The target was dTTP/UTP pyrophosphatase from Gammaproteobacteria.

Target sequence: MIYLASQSPRRKALLQQLGVTFEQFSADIDETPEDAELPANYVSRMATEKAQKGWLLLPETDAAIVIAADTSVIHNQQILGKPANQQEFNQMLHALSDNSHEVLTAVSLKTPEQQKTVLVSSQVTFCELTQQQIDWYWQTQEPLDKAGGYAIQGLAAQFITHMQGSYSAVVGLPLFETAQLLQWAKVELYER

Starting minibinder sequence: SSNSVRLFFGGEGGFEVKNFETAEKMIKEAVELHPKKKEKILKAAEKYGDEEDIKKTKEILEKI

Modelled complex:
Amino acid sequence: MIYLASQSPRRKALLQQLGVTFEQFSADIDETPEDAELPANYVSRMATEKAQKGWLLLPETDAAIVIAADTSVIHNQQILGKPANQQEFNQMLHALSDNSHEVLTAVSLKTPEQQKTVLVSSQVTFCELTQQQIDWYWQTQEPLDKAGGYAIQGLAAQFITHMQGSYSAVVGLPLFETAQLLQWAKVELYER
Amino acid sequence: SSNSVRLFFGGEGGFEVKNFETAEKMIKEAVELHPKKKEKILKAAEKYGDEEDIKKTKEILEKI
Repeated sequence: MIYLASQSPRRKALLQQLGVTFEQFSADIDETPEDAELPANYVSRMATEKAQKGWLLLPETDAAIVIAADTSVIHNQQILGKPANQQEFNQMLHALSDNSHEVLTAVSLKTPEQQKTVLVSSQVTFCELTQQQIDWYWQTQEPLDKAGGYAIQGLAAQFITHMQGSYSAVVGLPLFETAQLLQWAKVELYER
Repeated sequence: SSNSVRLFFGGEGGFEVKNFETAEKMIKEAVELHPKKKEKILKAAEKYGDEEDIKKTKEILEKI
């Protein structure tokens, strides 16, 4: 049985695109970064720990497969979290405006015997943003629960001039790497 | 980390948890949801862990 240890609607929709049957549940952990922790290590650790927590919460783990992920927006080697208010959002969008930034997504898959975590790096480039565009985007409420204050698949798509890497990873679950992990765990993806 | 705990359940592979406090919290939550896991967690640690793994696991389980 495949389990997605995330309540993210985006990750649910992405995993459904692989055509596998799965159950979704929540696996909340302490997401506090460690002192001097590099963003790549942090994102990988979050995905790893979410999968471990999800594993602990299952009633039965025989033949269970748990998938978890974590996504962070990185600017100047710092993680941009979810904006707490409009002022913080404004600072985030001015930092991303007319600039490139990194999006890191890790996916971890745990089986009864093993666990494997893969980190995917992508680059996203914004056009120059006017203050009117930034104020408008805040009012849509789309930024409220998004790392870096934006969603590539939503209303902010009009601000993005270029991306390099994995679109599904930027949305929240890297589908190529997830498919590779499922095959590594001996899940049959290509029957018929 | 010097305070990390290695946990063994749901199979032979162990996984490291950042510190003892985090491991204690995770196990308490899991056992509260699924009381039968208390015995499974102990058995897995006894089967696959070293003496320190067993000792730390027992310490956590005694508090539950």

All structures and binding outcomes here were computed predictions, and nothing was measured at the bench.

The first mutant combined Phe15Tyr, in the binder's second strand, with Ala30Met, in its first helix. Put simply, the pair was predicted to make the binder stick less tightly. The changes added a hydroxyl to a ring and lengthened a small side chain, but neither design could be placed reliably on the target, so contacts offered no explanation. The starting design remained the reference, meaning the best design so far.

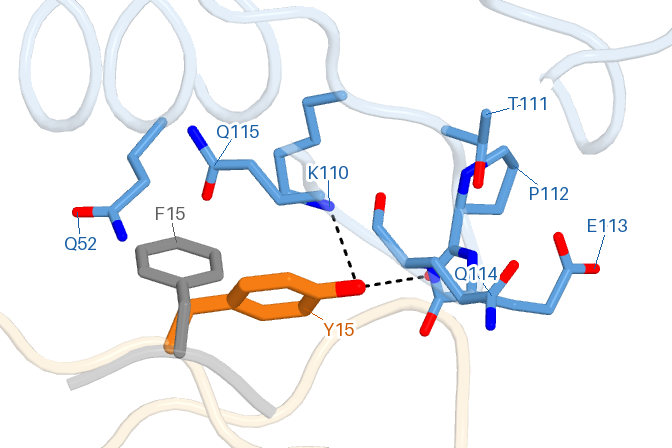
Phe15Tyr, with the old side chain in gray, the new one in orange, and target residues including Gln52, Lys110 and Gln115 in blue. Dashes in these pictures mark polar contacts in a single prediction; a bond that most other predictions lack is treated as absent in the text.

For Lys18Arg, the computed binding verdict was neutral. This binder loop position kept its positive charge, and the binding mode was uncertain with either residue. The change was not kept.

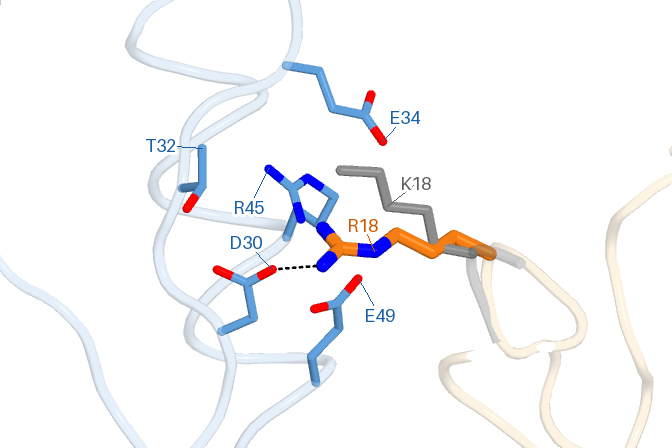
Lys18Arg with target residues Asp30, Thr32, Glu34, Arg45 and Glu49.

Modelling Phe9Met gave essentially unaltered binding. A flexible hydrophobic chain replaced an aromatic ring in a binder loop, still without a dependable docking position, and the reference stayed the same.

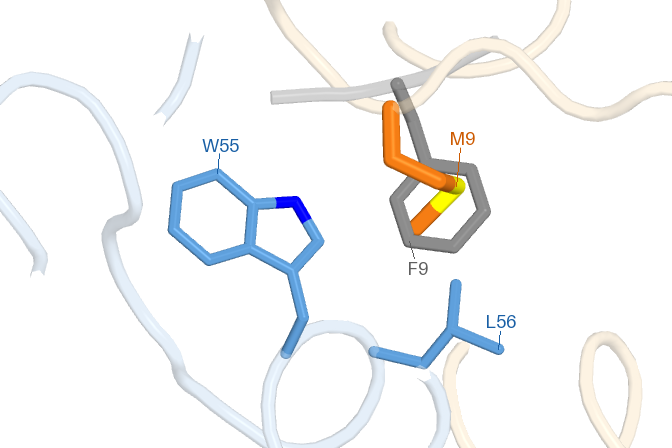
Phe9Met with target residues Trp55 and Leu56.

With Lys37Val, the complex was predicted to form less readily. Valine removed a charge from the binder's second helix, and its branched side chain generally suits helices poorly. That may have contributed, though there were no trustworthy contacts to compare. The change was dropped.

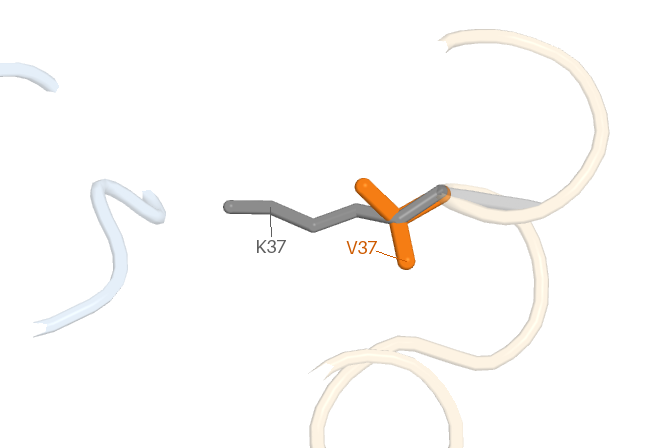
Lys37Val, with the old binder laid onto the new pose and no target residue near enough to draw.

Against the target, the mutant carrying Phe9Leu and His34Asp was predicted to perform worse than the reference. Both binder loop positions lost their rings, and one gained a negative charge. With the placement unresolved, the loss could not be assigned to either change, and neither was kept.

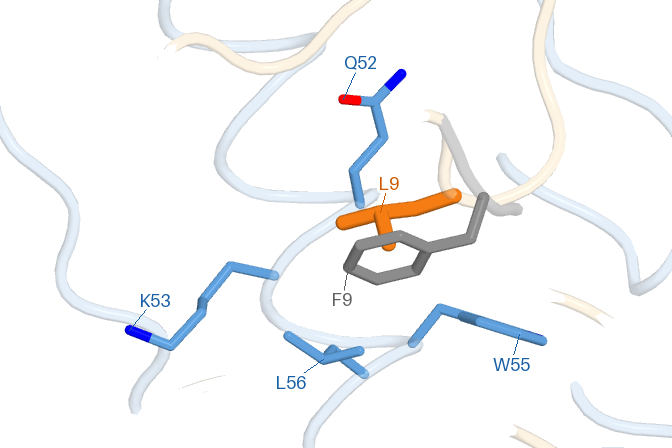
Phe9Leu with target Gln52, Lys53, Trp55 and Leu56, the old binder overlaid on the new pose.

In short, Gly10Phe together with His34Val loosened predicted binding. One binder loop traded a flexible glycine for a bulky ring, while another lost a side chain able to hydrogen bond. The modelled complex was again too uncertain to say why this hurt, and the starting design stayed on.

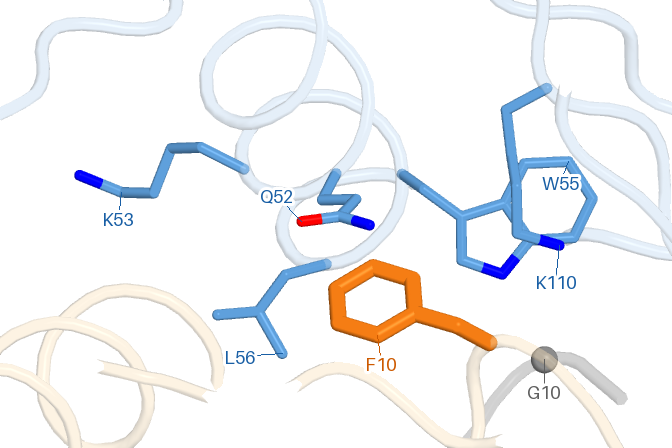
Gly10Phe with target residues including Trp55, Leu56 and Lys110, the old binder overlaid on the new pose.

The predicted verdict on Met26Leu was neutral. Whereas the reference had no well-defined placement, this mutant set Leu26, in the binder's first helix, against target Lys53 and Leu56. Leucine is a reasonable partner for another leucine and for the hydrocarbon stem of a lysine, but these contacts brought no clear advantage, so Met26 was retained.

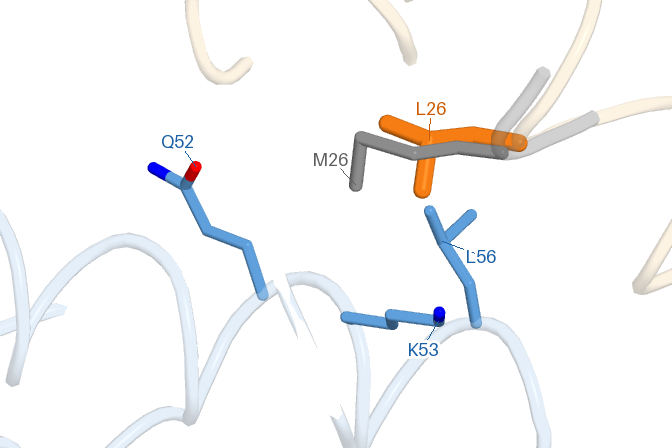
Met26Leu with target residues Gln52, Lys53 and Leu56.

The model's output for Lys37His was greatly improved binding. With lysine at this spot in the second helix, the binder had not docked convincingly. Histidine hydrogen bonded to the backbone of target Leu58 and rested against target Pro59. A compact ring with polar nitrogens probably suited this target loop because it could pack and hydrogen bond at once, whereas lysine is long and mobile and the valine tried earlier has no polar side-chain atoms. This mutant became the reference.

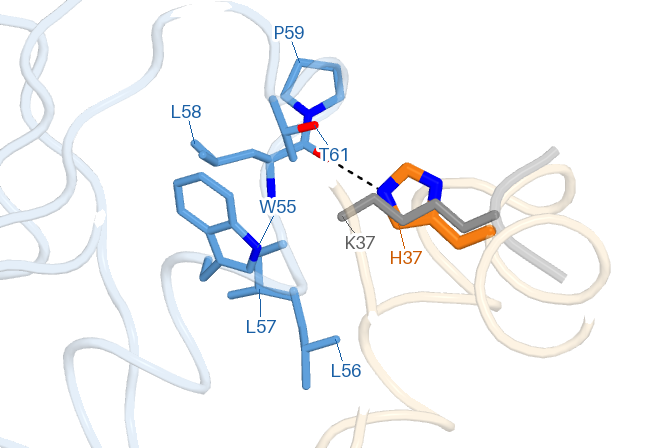
Lys37His with target residues Trp55 through Pro59 and Thr61.

When Phe15Tyr was made alone on the new reference, the modelled complex formed far less readily. The binder's Phe15 had lain against target Gln52, Trp55, Leu56 and Lys110, and tyrosine kept only Gln52 and Lys110. Elsewhere, binder Gly10 lost its backbone hydrogen bond to target Thr61, and binder Met26 lost contact with target Glu49. The added hydroxyl was probably hard to accommodate, shifting the ring off the hydrophobic patch and disturbing the wider fit. Phenylalanine stayed.

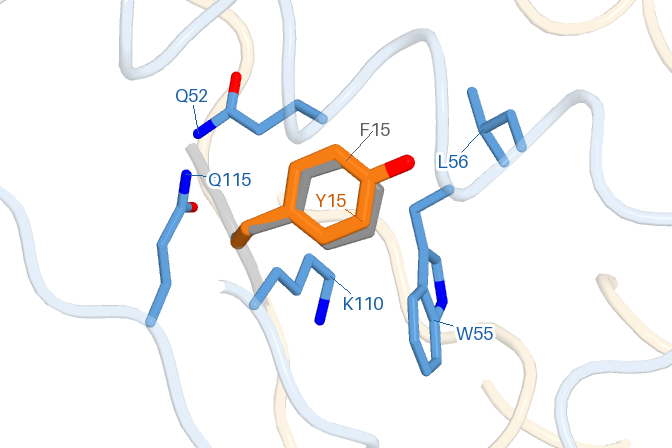
Phe15Tyr with target residues Gln52, Trp55, Leu56, Lys110 and Gln115.

The form with Phe9Ser and Phe15Met performed far worse than the reference in the prediction. Binder Phe9 had made a backbone hydrogen bond to target Trp55 and nestled against Trp55, Leu56 and Thr61, which serine only grazed. Binder Met15 still reached target Gln52, Leu56 and Lys110 but missed Trp55, and the bond from binder Gly10 to target Thr61 disappeared. Losing the aromatic cover around Trp55 was a likely cause, although the share of each change was unknown. Both were discarded.

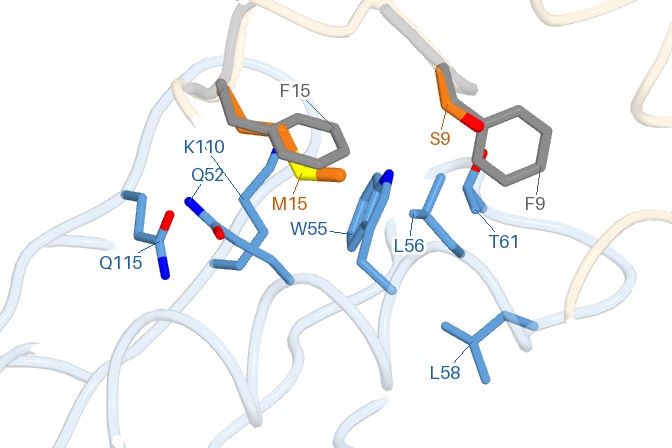
Phe9Ser and Phe15Met with target residues including Gln52, Trp55, Leu56, Thr61 and Lys110.

Put plainly, His34Tyr with Ile41Asp was expected to make the binder hold on much less tightly. The binder's His34 had hydrogen bonded to the backbone of target Leu57 and leaned on Pro59, while its Ile41, in the second helix, just brushed target Leu56. The mutant had no reliable binding mode. Tyrosine may have been too long to reproduce the hydrogen bond, or aspartate may have put a charge into hydrophobic surroundings. Neither was carried forward.

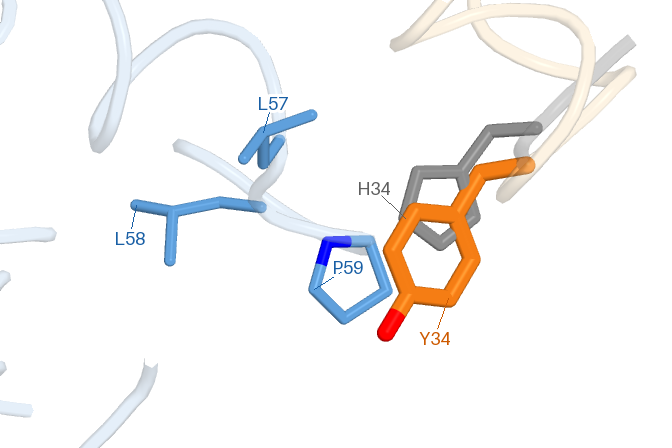
His34Tyr with target residues Leu57, Leu58 and Pro59.

For Phe15Leu plus Glu16Gly, the computed verdict was strongly unfavorable. In the reference, this stretch of the binder's second strand held Phe15 against target Gln52, Trp55, Leu56 and Lys110, and the backbone of binder Glu16 hydrogen bonded to that same Gln52. Afterwards the binder could no longer be placed with confidence. Leucine lacks the broad, flat face of phenylalanine, and glycine tends to destabilize strands, so either could have been responsible. The reference was unchanged.

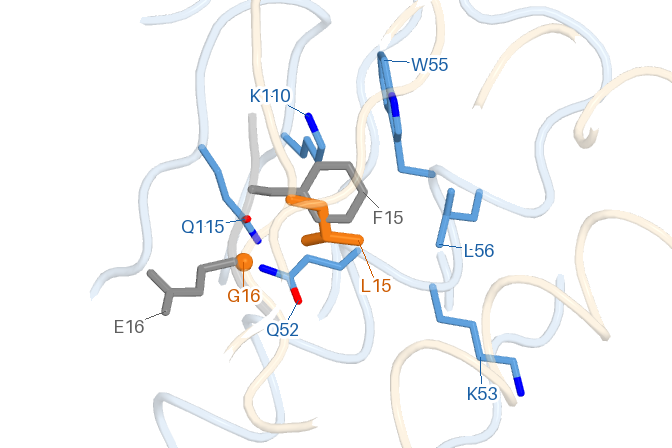
Phe15Leu and Glu16Gly laid onto the earlier design's pose, with target residues including Gln52, Trp55, Leu56 and Lys110.

Modelling Met26Phe with Glu29Asp returned severely impaired binding. From the binder's first helix, Met26 had contacted target Glu49, Lys53 and Leu56, and Glu29 had formed a salt bridge with target Lys53. The mutant docked differently, with its Phe26 against target Ala40, Leu104, Leu119 and Ser121, and its Asp29 near the like charge of target Glu102. The rigid ring may have fitted the original site poorly, and the shorter acid may have struggled to reach the lysine. Both changes were left behind.

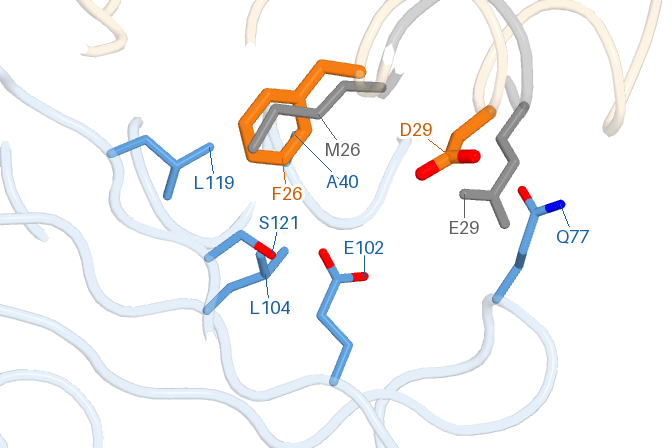
Met26Phe and Glu29Asp with target residues including Ala40, Glu102, Leu104 and Leu119, the old binder overlaid on the new pose.

With Phe20Pro and Asp50Asn, the complex was predicted to form more readily. Neither binder position made a consistent contact with the target before or after, so direct contacts did not explain the gain. Proline is often well tolerated at the start of a helix, where position 20 sat, and Asn50 removed a negative charge from a loop. An indirect effect through the binder's own fold was plausible, but neither change was tested alone. Both joined His37 in the new reference.

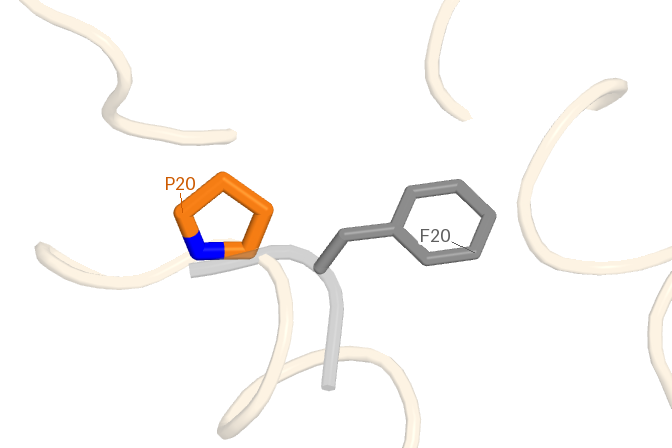
Phe20Pro, with no target residue near enough to draw.

Against the target, the Thr22Ser and Glu29Arg mutant was computed to fare far worse than the reference. In the binder's first helix, Thr22 had only skimmed target Glu49, while Glu29 had lain alongside target Lys53 and paired with its charge. The mutant lost any dependable placement. Putting a positive arginine opposite that lysine was the more obvious suspect, though a contribution from serine could not be excluded. The pair was not kept.

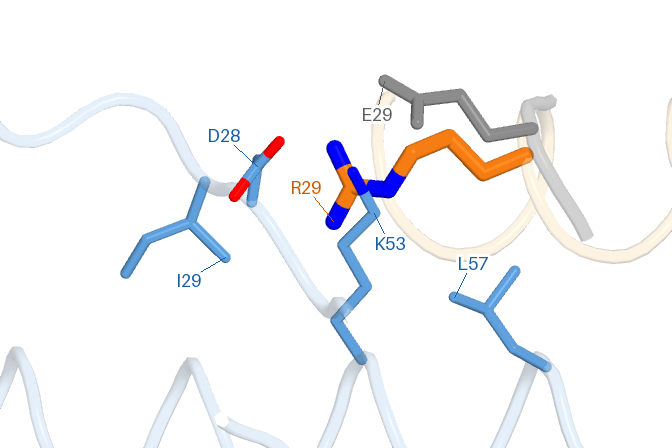
Glu29Arg laid onto the earlier design's pose, with target Asp28, Ile29, Lys53 and Leu57.

The best design overall carried Phe20Pro, Lys37His and Asp50Asn. It was predicted to bind far better than the start, with a confidently modelled interface.

Final sequence: SSNSVRLFFGGEGGFEVKNPETAEKMIKEAVELHPKHKEKILKAAEKYGNEEDIKKTKEILEKI

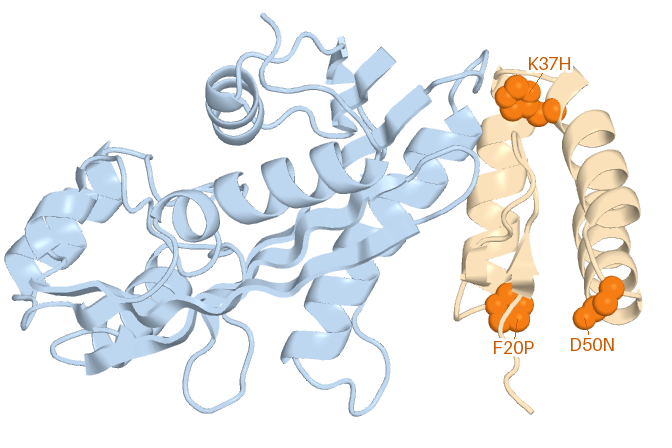
The whole final complex, with the target in pale blue, the binder in pale orange and the side chains that differ from the start as orange spheres.

Taken together, the predictions favored a binder that covered target Trp55 and Leu56 with hydrophobic side chains. Phenylalanines at binder positions 9 and 15 lay against both, with binder Met26 and Ala30 also against Leu56. At the adjoining target loop, they favored compact rings that could hydrogen bond: binder His34 bonded to the backbone of target Leu57, binder His37 to that of target Leu56 and Leu58, and both rested on target Pro59. His37 was the only change shown to improve predicted binding by itself.

Polar contacts surrounded this patch. The backbones of binder Gly10 and Glu16 hydrogen bonded to target Thr61 and Gln52, respectively. Binder Lys18, Lys25 and Glu29 formed salt bridges with target Glu34, Asp30 and Lys53, in that order, suggesting a preference for positive charges at binder positions 18 and 25 and a long acidic side chain at 29.

The clearest things to avoid in the binder, according to the predictions, were tyrosine at 15 and valine at 37. The evidence against removing the rings at 9 and 15, replacing Gly10 or His34, putting an aromatic ring at 26, or shortening or reversing the charge of Glu29 came from paired changes and was less specific. The neutral results for Phe9Met, Lys18Arg and Met26Leu predated His37, so they did not establish that the final interface would tolerate those changes.